# Interface edits in a minibinder against the acetylase RimI

The target is ribosomal protein S18 acetylase RimI from Eubacteriales.

Target sequence: MDKEQMIIRRAMQNDARQIAEIIVEDWKNAYRGIIDDDFLDSMSVEERYQRELQRYQIYKVAAVNEKIMGLTWNEIDDNDDSDCEIIALYVKYEERKSGIGRGLFLDSVEEFKSQGKKRMIIWCLKENYEARKFYEKMGGLEYKYGTHKWGDRDYDMVSYIYNLNEL

Starting binder sequence: MIELIKEMLESGIPPRLRFLARVMLSRFEELEREIREAEESGDEERAEELRRQLEIAEEIFVEDVANGLRISSY

All structures and binding changes described here are computed predictions, not measurements.

## The C-terminal loop and the salt bridges of the helices

Step 1 makes the edit Ile71→Glu in the binder's C-terminal loop, where the isoleucine only grazes target Ile87, Ala88 and Tyr90. When the edit is modelled, the complex is stabilized, and this variant becomes the incumbent, the design on which further edits are made. Glu71 forms a salt bridge with target Arg48 and rests against Trp73, Ile87 and Ala88, although binder Leu20 loses its contacts with target Trp73 and Glu75. An acid probably suits this arginine-bearing region better than a loosely seated hydrocarbon.

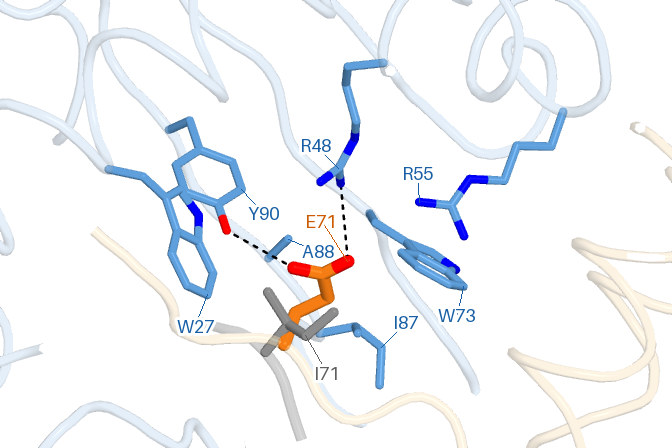
Ile71→Glu, with the old side chain in gray, the new one in orange, and target residues including Arg48, Trp73, Ile87 and Ala88 in blue. Each close-up shows one of several predicted models, with close polar atoms joined by dashes; the text goes by what most predictions agree on, which may be fewer bonds.

Step 2 combines Arg16→His + Ile56→Ala. Arg16, in binder helix 2, touches target Asp77 and forms a salt bridge with Glu85, while Ile56, in helix 3, lies against target Gln50, Arg51 and Gln54. The prediction marks this variant as a far worse binder, and it is discarded. His16 makes only glancing contacts, and Ala56 has no lasting partner. The lost ion pair and the lost packing may both contribute, but the step does not separate them.

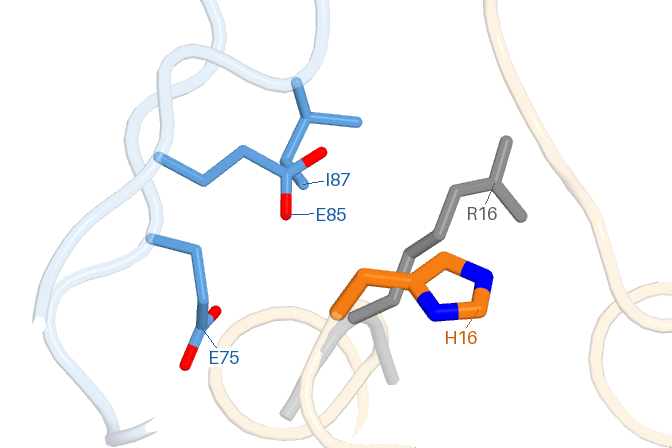
Arg16→His near target Glu75, Glu85 and Ile87, with the old binder superimposed on the new pose.

Step 3 tests Glu63→Val + Leu69→Trp. Glu63, in helix 3, pairs with target Arg51, and Leu69, in the loop, contacts target Trp73 and Glu75. With these edits, the binder is expected to hold the target much as before, so the incumbent stays. Val63 gives up the salt bridge, while Trp69 lies against target Trp73 and Trp150. New aromatic packing may offset the lost charge pair, or neither change may matter much.

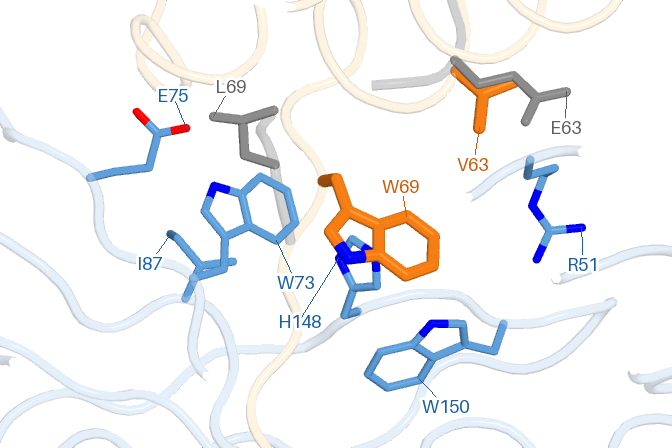
Glu63→Val + Leu69→Trp, with target Arg51, Trp73, Glu75 and Trp150.

Step 4 introduces Ser72→Pro in the loop. The serine hydrogen-bonds to target Tyr31 and Tyr90 and sits against Tyr31, Leu125 and Trp150. The edit increases the binder's predicted affinity and joins Glu71 in the incumbent. Pro72 lacks those hydrogen bonds, but keeps the three packing partners and adds target Trp27. A nonpolar ring plausibly fits this largely aromatic pocket better than a hydroxyl, and proline's restricted backbone may also lower the cost of ordering the loop.

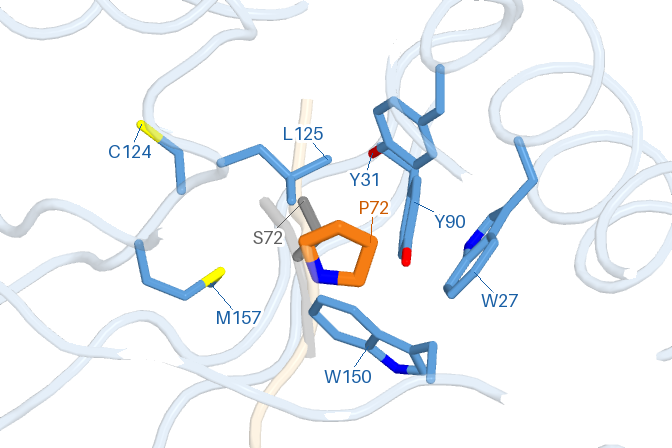
Ser72→Pro among target Trp27, Tyr31, Leu125 and Trp150.

Step 5 makes the edit Arg16→Lys in helix 2, where the arginine contacts target Asp77 and pairs with Glu85. In predicted binding, the variant is on par with the incumbent, and Arg16 is retained. Lys16 reproduces both interactions, which suggests that either long, positively charged side chain can serve this acidic patch.

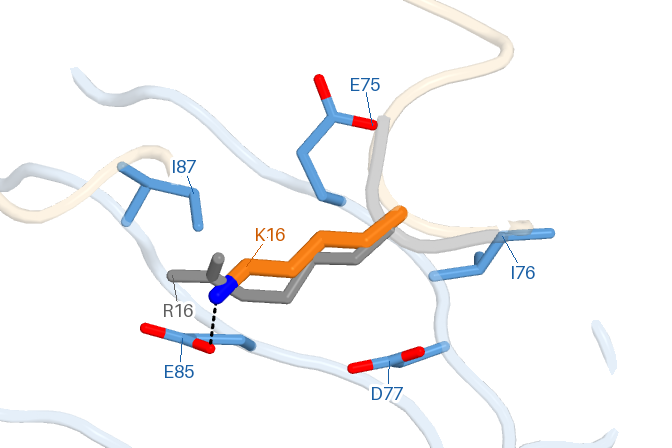
Arg16→Lys beside target Glu75, Asp77 and Glu85.

Step 6 combines Arg27→Leu + Glu71→Lys. Arg27, in helix 2, lies against target Gln54 and hydrogen-bonds to it. In the incumbent, Glu71 contacts target Ile87 and Ala88 and hydrogen-bonds to Tyr90. The computed verdict is that binding worsens greatly, and neither edit is kept. Leu27 still touches target Gln54 but loses the hydrogen bond, Lys71 finds no stable partner, and binder Met24 parts from target Gln54 and Arg55. Charge reversal near the target's arginines is a plausible cause, although the edit at position 27 may share the blame.

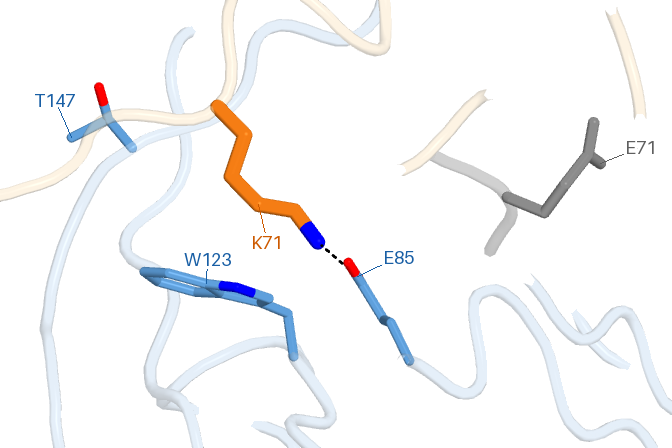
Glu71→Lys, with target Glu85, Trp123 and Thr147 and the old binder superimposed on the new pose.

## The faces of helices 2 and 3

Step 7 tests Leu20→Lys + Asn67→Ser. Leu20, in helix 2, only brushes target Ile58 and Glu75, and Asn67, in helix 3, is in marginal contact with target His148. When the pair is modelled, the complex is destabilized, and the incumbent stands. Ser67 remains as peripheral as the asparagine. Lys20 reaches target Ile58 and Arg55, bringing two positive charges close together. Repulsion from that arginine may explain the result, though the lysine is not tested alone.

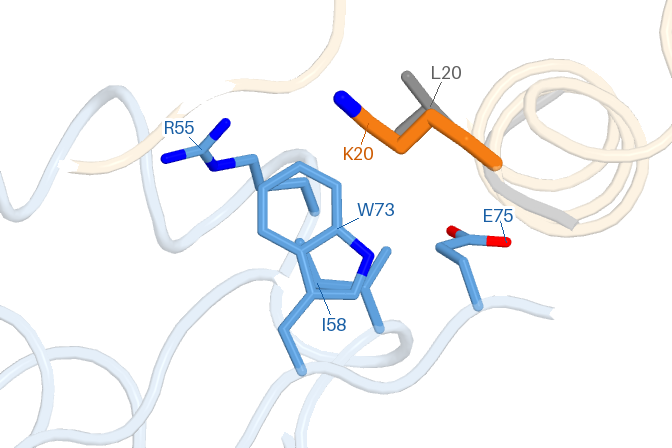
Leu20→Lys, with target Arg55, Ile58, Trp73 and Glu75.

Step 8 makes the single edit Leu20→Phe, again replacing the leucine that skims target Ile58 and Glu75. The prediction reads as a neutral change, and the edit is not adopted at this step. Phe20 settles against target Trp73, and binder Glu71 gains a salt bridge with target Arg55, while binder Leu69 loses target Ile87. The contacts do not explain why these additions bring no net benefit.

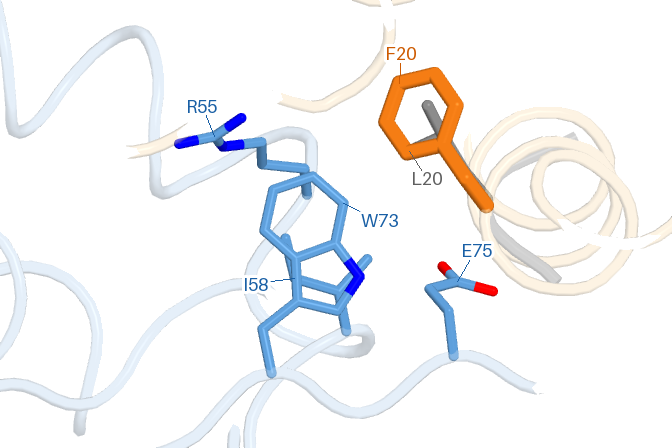
Leu20→Phe, with target Arg55, Ile58, Trp73 and Glu75.

Step 9 introduces Gln53→Tyr in helix 3, where the glutamine hydrogen-bonds to target Gln50 and Gln54. With this edit, the binder is predicted to bind about as avidly as before, and Gln53 stays. Tyr53 leans on target Leu53 and Gln54, so ring packing appears to replace the hydrogen bonds in a roughly even trade.

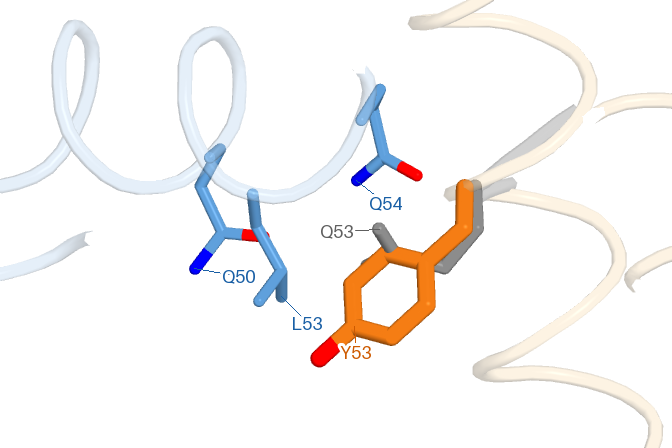
Gln53→Tyr opposite target Gln50, Leu53 and Gln54.

## The terminal pocket and the start of helix 2

Step 10 makes the edit Tyr74→Phe at the binder's C terminus. The tyrosine's backbone hydrogen-bonds to target Tyr31, Leu89 and Asn128, and the residue nestles among Leu89, Val91, Ala131, Phe134 and Tyr135. Introducing phenylalanine leaves the predicted affinity essentially unchanged, and Tyr74 is retained. Phe74 preserves the backbone bonds and most of the packing, exchanging target Val91 for Glu130. The hydroxyl therefore seems dispensable.

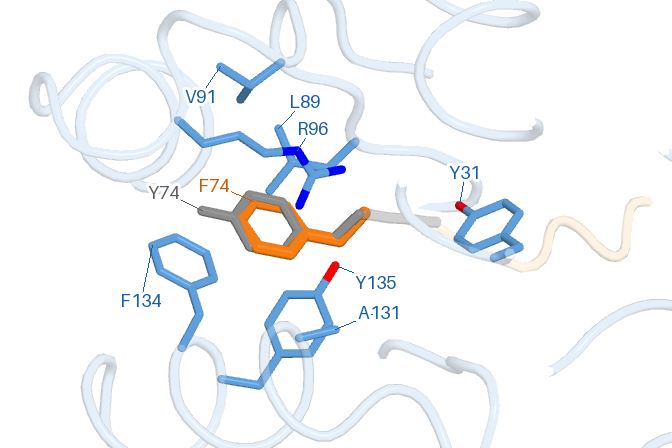
Tyr74→Phe among target Leu89, Val91, Ala131, Phe134 and Tyr135.

Step 11 tests Pro15→Gln at the start of helix 2, where the proline rests on target loop residues Asp77 and Asp78. In terms of modelled binding, the variant is level with the incumbent and is set aside. Gln15 keeps both contacts and adds target Ile76, suggesting that this position does not depend on the proline ring.

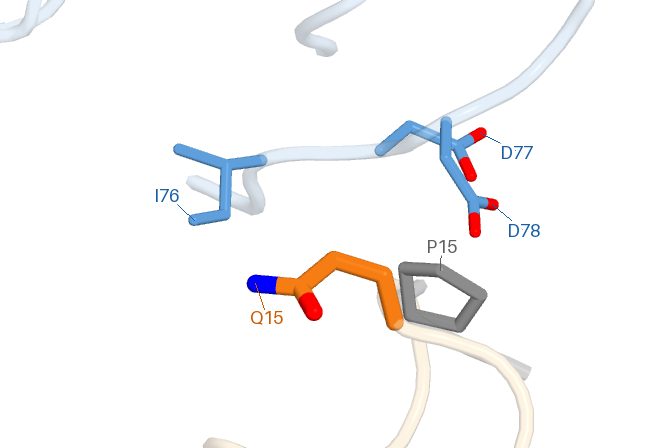
Pro15→Gln beside target Ile76, Asp77 and Asp78.

## Around target Trp73 and Arg55

Step 12 combines Leu20→Phe + Ile60→Val. Leu20 lightly touches target Ile58 and Glu75, and Ile60, in helix 3, sits against target Arg51 and Gln54. The computed verdict is improved binding, and both edits join Glu71 and Pro72 in the incumbent. Val60 keeps the isoleucine's partners and adds target Arg55. As in step 8, Phe20 meets target Trp73 and binder Glu71 pairs with target Arg55. Binder Arg52 also gains a hydrogen bond to target Gln50.

Because Phe20 alone is neutral, the gain points to Val60, either by itself or together with the phenylalanine. The smaller side chain may let helix 3 seat more comfortably against the target helix.

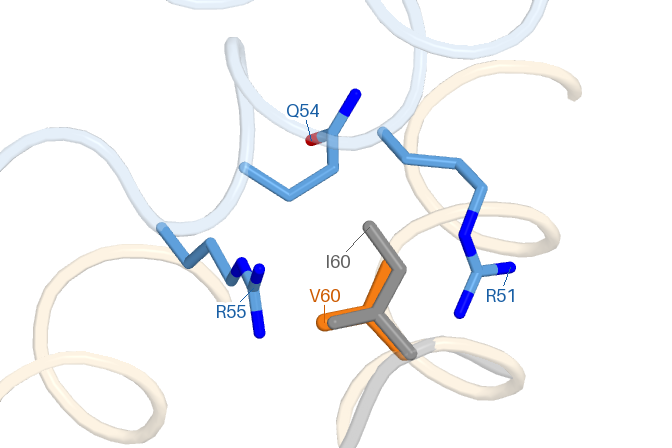
Ile60→Val opposite target Arg51, Gln54 and Arg55.

## The ends of the binder chain

Step 13 makes the loop edit Ser73→Ala. The serine's side chain hydrogen-bonds to the backbone of target Ile87 and Leu89, and its own backbone bonds to target Tyr31. The modelled complex is about as stable as before, and Ser73 stays. Ala73 touches target Ala88 and makes backbone hydrogen bonds with Trp123 and Tyr135, which may compensate for the missing hydroxyl.

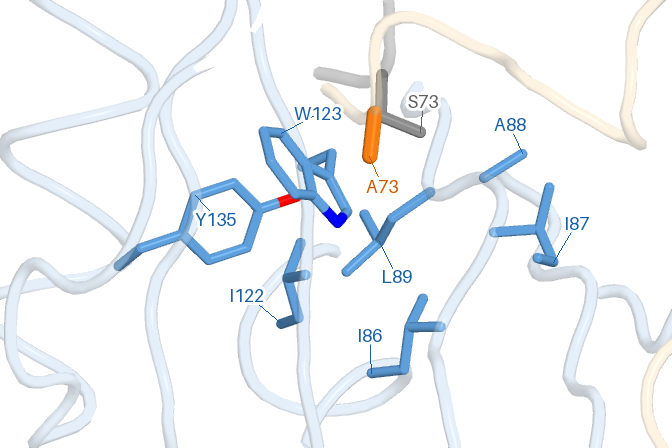
Ser73→Ala, with target Ile87, Ala88, Leu89, Trp123 and Tyr135.

Step 14 tests Glu7→Arg + Tyr74→Phe. Glu7, in helix 1, has no persistent contact with the target. Tyr74 makes the backbone bonds described in step 10 and now lies among target Leu89, Arg96, Ala131, Phe134 and Tyr135. The pair is predicted to be a neutral change and is not carried forward. Arg7 likewise has no partner, and Phe74 keeps the pocket, trading target Arg96 for Glu130. The charge reversal is probably tolerated because it falls outside the interface.

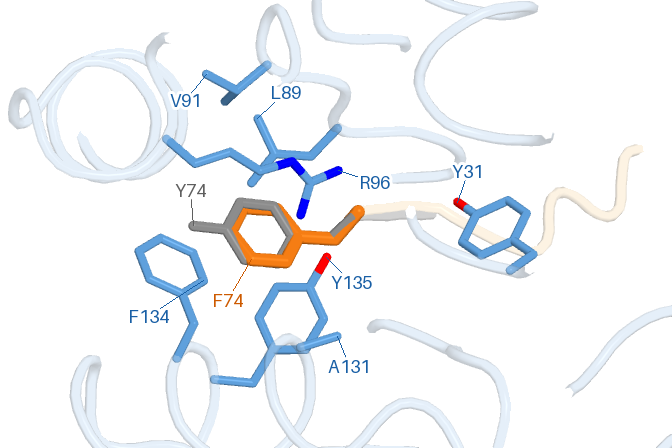
Tyr74→Phe among target Leu89, Arg96, Ala131, Phe134 and Tyr135.

## The target surface from Arg55 to Ile58

Step 15 combines Val23→Met + Asp64→Trp. Val23, in helix 2, contacts target Arg55, Gln57 and Ile58, and Asp64, in helix 3, forms a salt bridge with the same arginine. With these edits, the binder is expected to bind less avidly, and the incumbent is retained. Met23 keeps the valine's partners, but Trp64 makes no lasting contact, and neighbouring helix 2 contacts are reshuffled. Loss of the salt bridge is a likely contributor, though an effect of the longer methionine cannot be excluded.

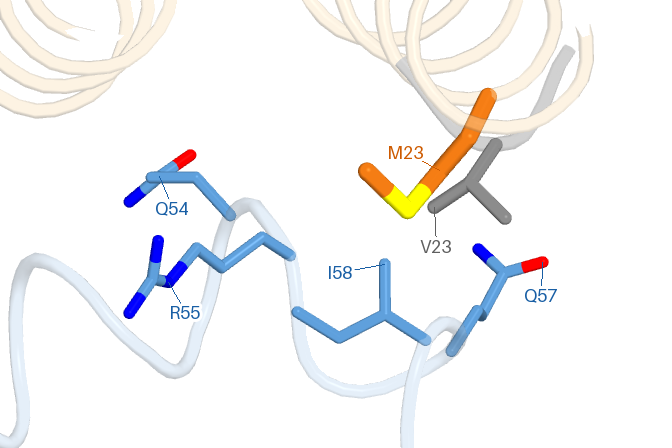
Val23→Met, with target Gln54, Arg55, Gln57 and Ile58.

## The interface as a whole

The best design overall is the incumbent from step 12, carrying Leu20→Phe + Ile60→Val + Ile71→Glu + Ser72→Pro. Its predicted binding is far better than that of the starting binder, and its interface is modelled with confidence.

Final binder sequence: MIELIKEMLESGIPPRLRFFARVMLSRFEELEREIREAEESGDEERAEELRRQLEIAEEVFVEDVANGLREPSY

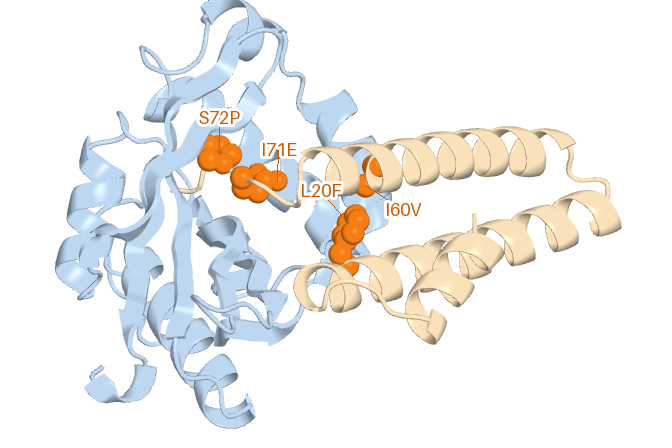
The whole final complex, with the target in pale blue, the binder in pale orange and the side chains that differ from the start as orange spheres.

The predictions favor a binder that engages RimI with two helices and a closely fitted C-terminal loop. In the loop, they favor glutamate at position 71, within reach of target Arg48 or Arg55, and proline at 72, against target Trp27, Tyr31, Leu125 and Trp150. Binder positions 73 and 74 supply backbone hydrogen bonds, with serine or alanine serving at the former and tyrosine or phenylalanine at the latter.

On the helices, the favored pattern is complementary charge around nonpolar packing. Arginine or lysine at binder position 16 faces target Glu85, and binder Asp64 faces target Arg55. Binder Val23, Ile56 and Val60 cover the target surface from Gln50 to Ile58, with binder Arg27 bonding to target Gln54 and binder Phe20 resting on target Trp73. Binder positions 7, 15, 53, 63 and 69 tolerate the replacements tried, without predicted gain.

The changes to avoid are inferred from paired edits, so each is provisional. The predictions disfavor variants that put a positive charge at binder position 20 or 71, give up the salt bridge at 16 or 64, or remove the hydrogen bond at 27 or the packing at 56.